# Minibinder design against Borreliella burgdorferi peptide deformylase

The target is peptide deformylase from Borreliella burgdorferi.

Target sequence: MEMVFYPNDLLRVKTKQIENIDDKIRDYAKKMIELMDISGGVGLAAPQVGLDLALFVVRENKMARPLVFINPSIIETSYEFSSYKEGCLSIPGVYYDLMRPKAVVINFHDENGKSFTIENSDFLARIIQHEMDHLNGVLFIDYYEEKLKNKLLKPYMRERGLKAK

Starting binder sequence: MDIIEVFNKIMKKLNQRQRYVFNIAYHSLDFSGSFDDPLKVLEKRLNKRELKRIKKFLKQLFKQYKKDQKRKKKKKKKQ

All structures and binding changes described here are computed predictions, not laboratory measurements.

## Binder helix 2 and its surroundings

In trial 1, the combination D2N, Y20H and F62Y is a predicted gain for binding over the starting design. Binder Tyr20, in helix 2, rests against target Tyr143, whereas His20 has no steady partner. Binder positions 2 and 62 make no lasting target contact before or after, so the contacts do not explain the gain. This variant becomes the reference, the design on which trials are built and judged until one improves on it.

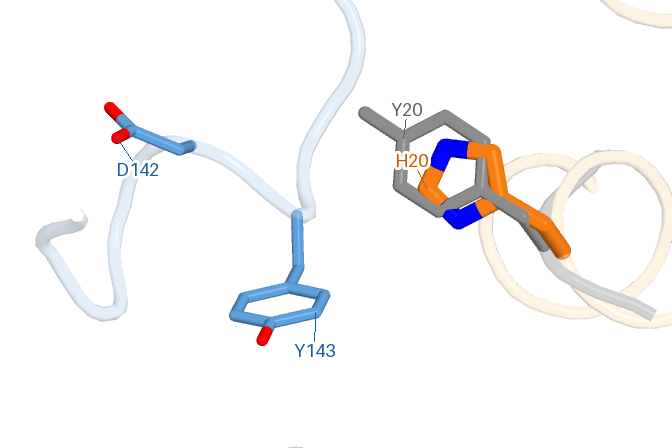
Y20H is shown with target Asp142 and Tyr143, with the old side chain in gray, the new one in orange and target residues in blue. Each close-up shows one of several predicted models, with close polar atoms joined by dashes; only those that persist from model to model count as bonds in the text.

In trial 2, the set K12H, R19Y and D30N pushes predicted binding sharply downward. Binder Asp30 hydrogen-bonds to target Tyr96 but lies near the like charge of target Asp97; Asn30 sheds both charge and bond, and only grazes the pair. Binder Arg19 leans on target Tyr79, while Tyr19 meets target Phe81 instead. Binder His12 brushes Tyr79, where Lys12 has no steady contact in this reference. Losing the hydrogen bond or the Tyr79 packing may be the cost, but the trial cannot separate them.

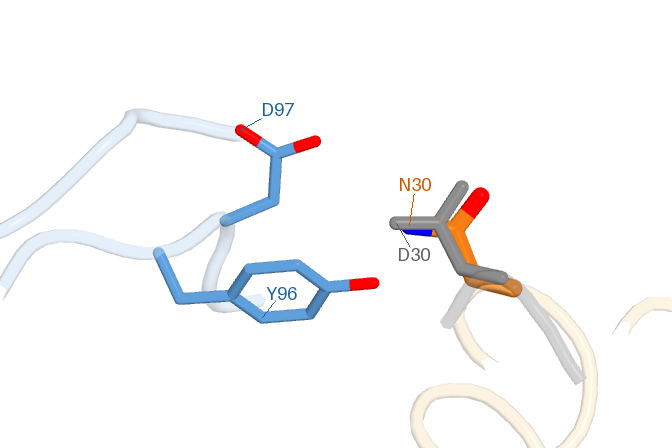
D30N is shown with target Tyr96 and Asp97.

Introduced together in trial 3, F31D and K40E are a large setback for modelled binding. Binder Phe31 lies against target Tyr96, Leu148 and Lys151, and its backbone hydrogen-bonds to Tyr96. Binder Lys40, in helix 3, has no steady partner. The variant cannot be placed reliably on the target, so there are no new contacts to interpret. The reference stands.

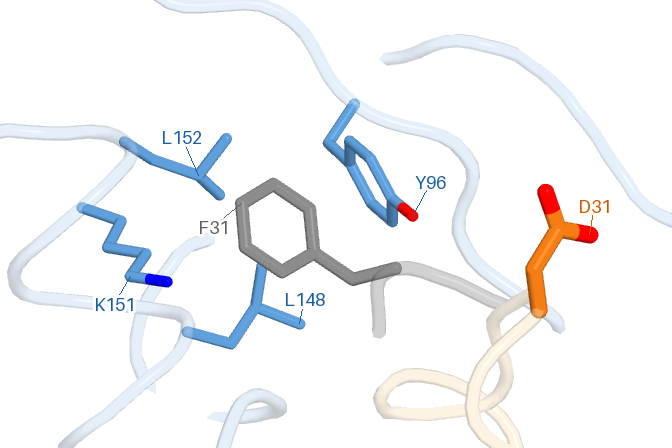
F31D is shown with target Tyr96, Leu148, Lys151 and Leu152, with the variant laid onto the earlier design's pose.

After I24M and F31D in trial 4, the binder is expected to gain affinity over the reference. Binder Ile24 touches only target Glu145, while the longer, flexible Met24 spans target Tyr143, Tyr144 and Glu145. Binder Asp31 gives up target Tyr96, stays against Leu148 and forms a salt bridge with Lys151.

Both substitutions are carried forward. Since trial 3 also contains F31D, the difference lies in its companion: K40E may be harmful, Met24 may compensate for the lost aromatic ring, or both.

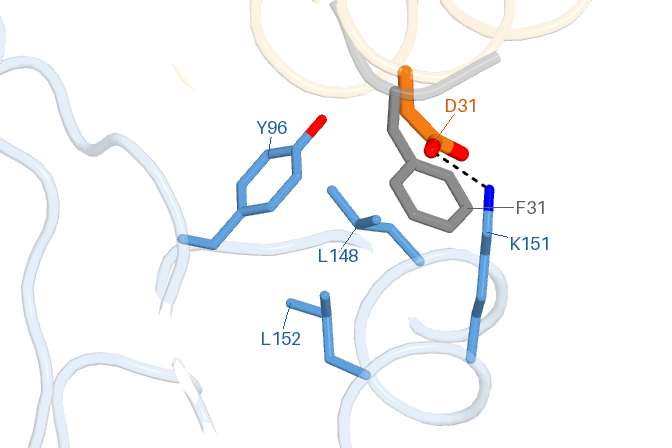
F31D is shown with target Tyr96, Leu148, Lys151 and Leu152.

## Along the target strand from Tyr96 to Met99

The trial 5 variant, with N23R, D30W and D37S, is predicted to be roughly affinity-preserving. Binder Arg23 keeps the hydrogen bond that Asn23 makes to the backbone of target Met99, and adds packing against target Phe81, Met99 and Tyr143. Binder Trp30 replaces an acid near target Asp97, hydrogen-bonds to that residue and covers both it and Tyr96. Binder Ser37, however, loses the salt bridge from Asp37 to target Lys147. Gains and losses may cancel, and the reference is unchanged.

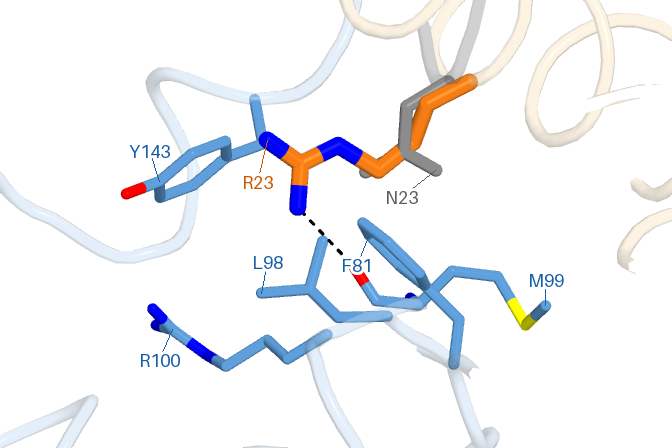
N23R is shown with target Phe81, Leu98, Met99, Arg100 and Tyr143.

In trial 6, with K12T and N23L, the modelled bond with the target is far weaker than in the reference. Binder Lys12 sits against target Tyr79 in this reference, and binder Asn23 bonds to the backbone of target Met99. The variant has no dependable placement. Leucine's side chain cannot form a hydrogen bond, which is a plausible cause, though the shorter Thr12 may contribute.

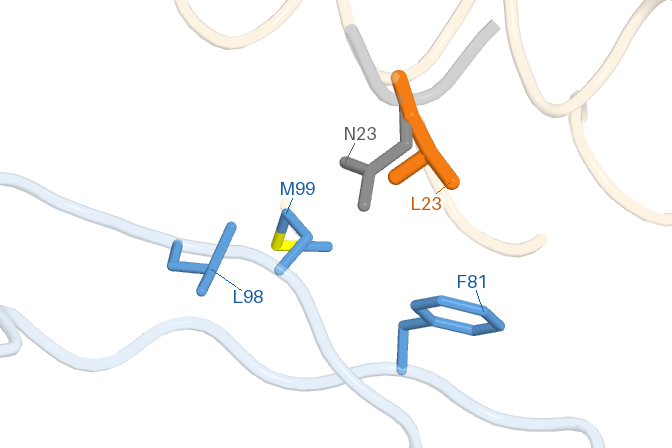
N23L is shown with target Phe81, Leu98 and Met99.

In trial 7, the pair D30M and R53I is a computed gain for binding. Binder Met30 only brushes target Tyr96, but it removes the negative charge that Asp30 holds near target Asp97. Binder position 53, in helix 4, has no steady contact either way. Relief of repulsion is a reasonable inference, although the uncharged Asn30 and Trp30 bring no net gain alongside their own companion substitutions. D30M and R53I both enter the reference.

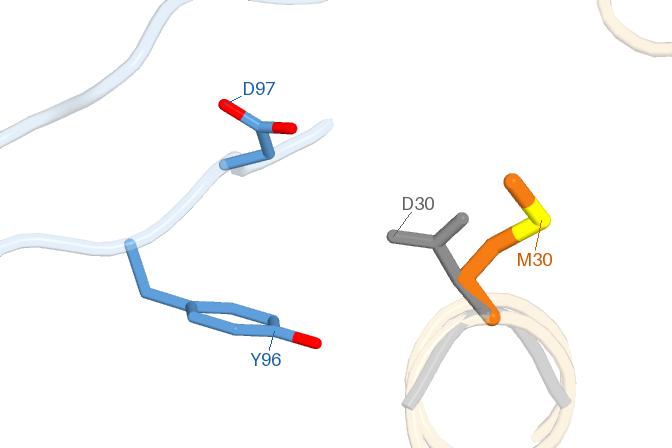
D30M is shown with target Tyr96 and Asp97.

In trial 8, N23L with M24V pushes predicted binding steeply downward. Binder Leu23 touches target Met99 but lacks the hydrogen bond that Asn23 makes to its backbone. Binder Val24 retains only target Glu145, losing the reach of Met24 to Tyr143 and Tyr144. Helix 2 probably suffers from loosening at two neighbouring positions, and neither substitution is kept.

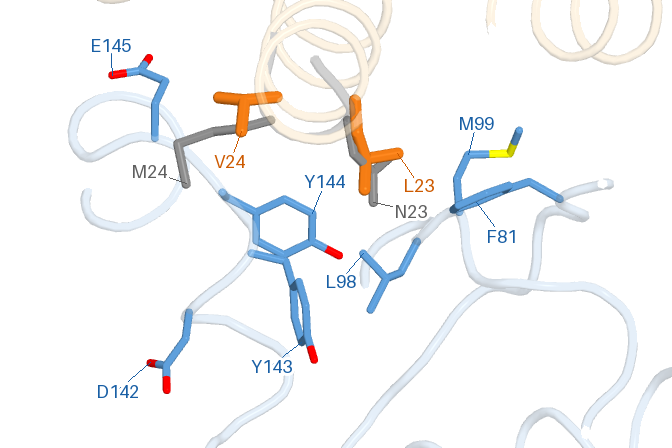
M24V and N23L are shown with target Phe81, Leu98, Met99, Asp142, Tyr143, Tyr144 and Glu145.

Introduced in trial 9, N23L and D31E are a setback for predicted binding. Binder Glu31 keeps the contact of Asp31 with target Leu148 and its salt bridge to Lys151, while adding packing on Lys151 and Tyr96 and a hydrogen bond to Tyr96. Binder Leu23 again trades the bond to the target Met99 backbone for simple packing. That loss appears to outweigh anything the added contacts offer, and the reference stays.

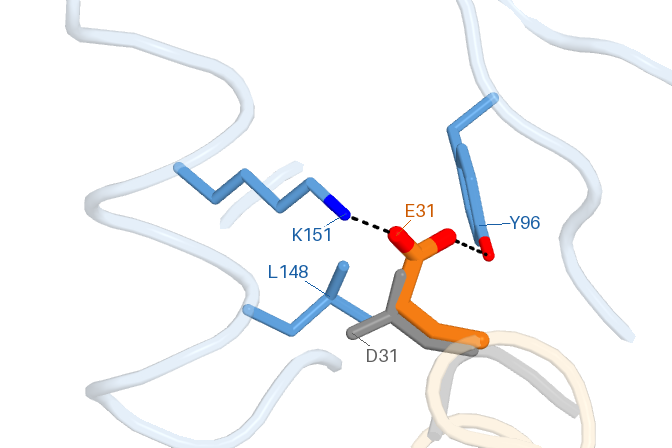
D31E is shown with target Tyr96, Leu148 and Lys151.

After N8D, H27Y and D31E in trial 10, the binder is expected to lose much affinity relative to the reference. Binder Asn8 lies against target Glu80 and Phe81 and bonds to the Phe81 backbone. Binder His27 sits against target Leu98 and Tyr144 and bonds to the Met99 backbone, while binder Asp31 pairs with target Lys151. No trustworthy arrangement emerges for the variant, which is dropped. An acid beside Glu80 may be repelled, and tyrosine may be too bulky for the histidine's site.

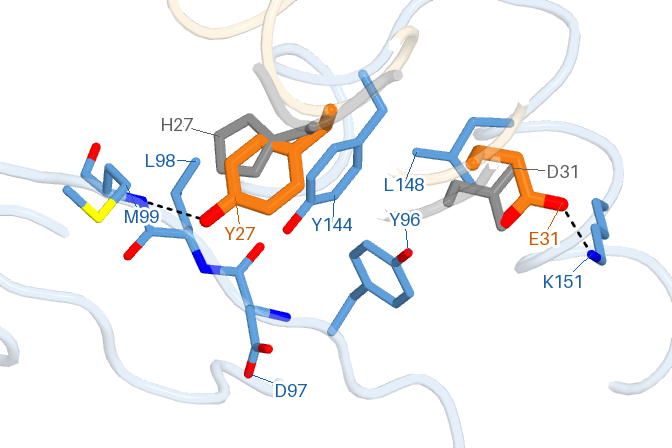
H27Y and D31E are shown with target Tyr96, Asp97, Leu98, Met99, Tyr144, Leu148 and Lys151.

## The patches around target Phe81 and Lys151

The trial 11 variant, with F7L, R19K and D31E, is predicted to be strongly affinity-lowering. Binder Phe7, in helix 1, contacts both target Phe81 and Met99. Leu7 reaches only Met99, and binder Met11 loses Phe81 too. Binder Lys19 merely skims target Tyr79, where Arg19 packs, while binder Glu31 makes the same contacts as in trial 9. Thinner packing over the target's aromatic residues is the likely cost, and the reference is retained.

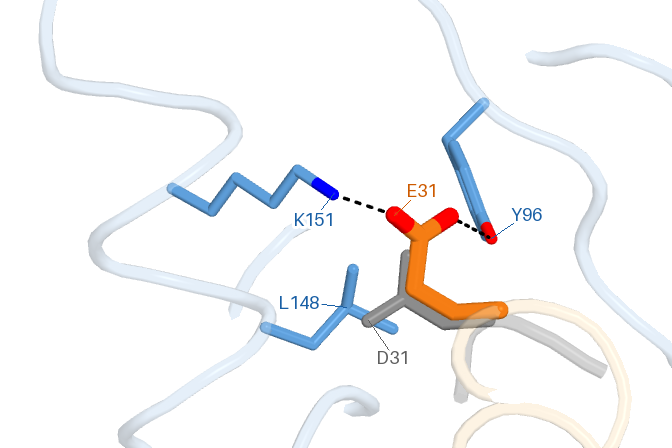
D31E is shown with target Tyr96, Leu148 and Lys151.

In trial 12, with I4Q and N8I, the computed bond with the target is much weaker than in the reference. Binder Ile4 rests on target Met99, whereas the polar Gln4 only grazes target Ser83. Binder Ile8 still touches target Phe81, but loses the hydrogen bond of Asn8 to that backbone and its packing on Glu80. A new salt bridge from binder Lys12 to target Glu80 apparently cannot make up for this, and the variant is set aside.

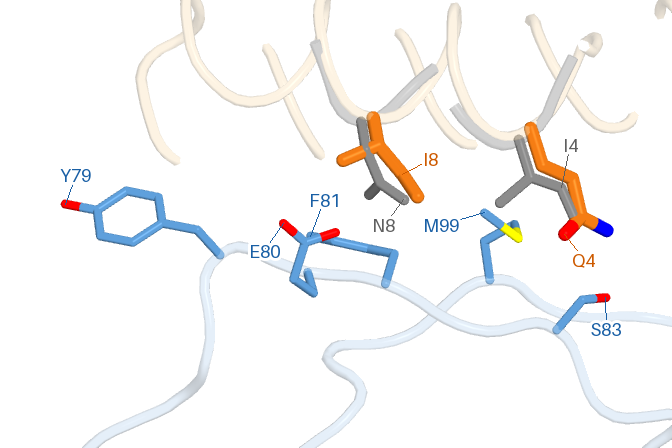
N8I and I4Q are shown with target Tyr79, Glu80, Phe81, Ser83 and Met99.

In trial 13, the combination F7K, M11I and D31F is a large predicted loss for binding. The binder shifts on the target. Its Lys7 bonds to the backbone of target Tyr79 and its Ile11 packs on that residue, so both positions leave target Phe81, as does binder Asn8. Binder Phe31 meets target Tyr96, Asp97 and Met99 in place of Leu148 and Lys151.

Binder Gln16 now touches target Ile75 and Glu76, and binder Arg19 forms a salt bridge with Glu76. These new contacts seem a poor exchange for the hydrophobic cluster around Phe81, and nothing is carried forward.

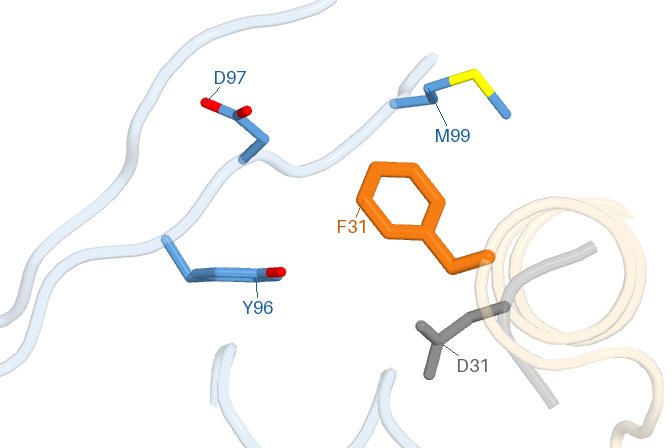
D31F is shown with target Tyr96, Asp97 and Met99, with the old binder laid onto the new pose.

Introduced in trial 14, N23D, S28F and D31P are a major setback for modelled binding. In the reference, binder Asn23 bonds to the target Met99 backbone, binder Ser28 lightly touches target Glu145, and binder Asp31 pairs with target Lys151. The variant's position is too uncertain to give contacts. Aspartate lacks asparagine's hydrogen-bond donor, phenylalanine adds bulk, and proline removes the charge and may distort helix 2. Any of these could contribute, and none is kept.

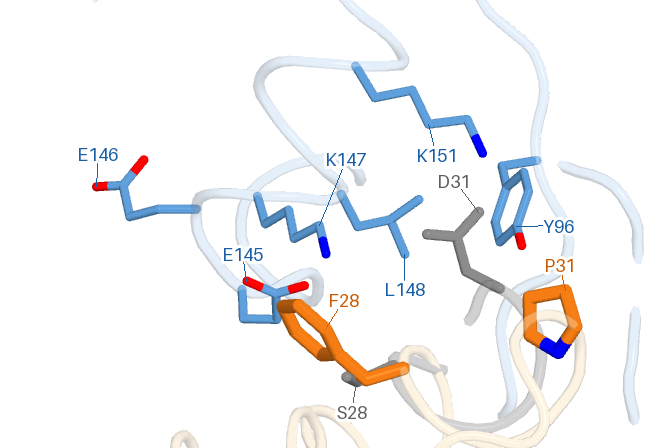
D31P and S28F are shown with target Tyr96, Glu145, Glu146, Lys147, Leu148 and Lys151, with the variant laid onto the earlier design's pose.

After N8F and D31Q in trial 15, the binder is expected to show a large loss in affinity relative to the reference. Again the variant finds no reliable placement. Binder Phe8 cannot reproduce the side-chain hydrogen bond from Asn8 to the target Phe81 backbone, and the neutral binder Gln31 cannot form a salt bridge with target Lys151. Removing both polar links plausibly accounts for the result.

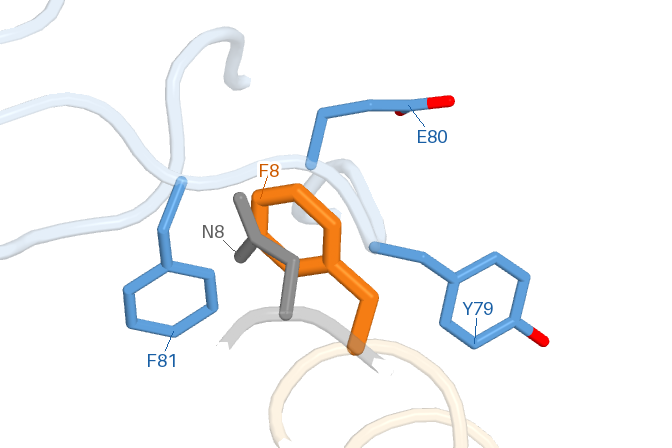
N8F is shown with target Tyr79, Glu80 and Phe81.

## The whole interface

The best design is the trial 7 variant, which carries D2N, Y20H, I24M, D30M, F31D, R53I and F62Y. Its predicted binding is far better than the starting design's, and its interface is modelled with confidence.

Final binder sequence: MNIIEVFNKIMKKLNQRQRHVFNMAYHSLMDSGSFDDPLKVLEKRLNKRELKIIKKFLKQLYKQYKKDQKRKKKKKKKQ

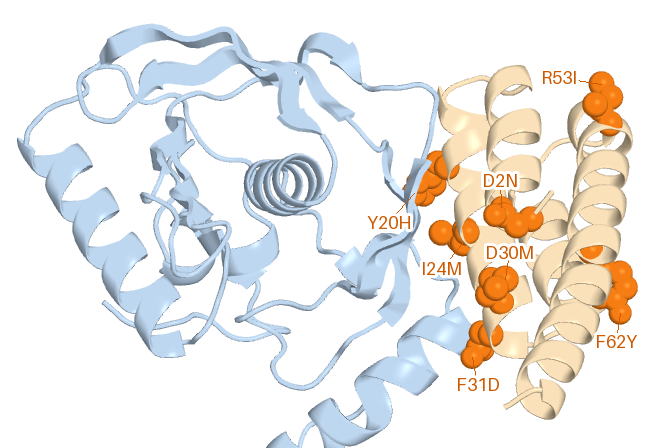
The final complex is shown with the target in pale blue, the binder in pale orange and the side chains that differ from the start as orange spheres.

The predictions favor hydrophobic cover over target Phe81 and Met99, supplied by binder Ile4, Phe7, Met11 and Tyr26, with binder Lys12 and Arg19 against target Tyr79. They also favor side chains that hydrogen-bond to the target's backbone: binder Asn8 to Phe81, and binder Asn23 and His27 to Met99. Arginine can keep that bond at position 23.

Elsewhere, they favor a long, flexible side chain such as binder Met24 across target Tyr143 to Glu145, with binder Val41 also against Glu145. Acids at binder positions 31 and 37 pair with target Lys151 and Lys147 respectively, while an uncharged methionine appears to suit binder position 30, near target Asp97.

The choices to avoid in the binder appear to be smaller or polar replacements in the helix 1 hydrophobic cluster, hydrophobic or acidic residues at positions 8 and 23, tyrosine at 27 and proline at 31. Every trial combines substitutions, so these preferences are inferences, with the repeated predicted losses that accompany N23L giving the most consistent warning.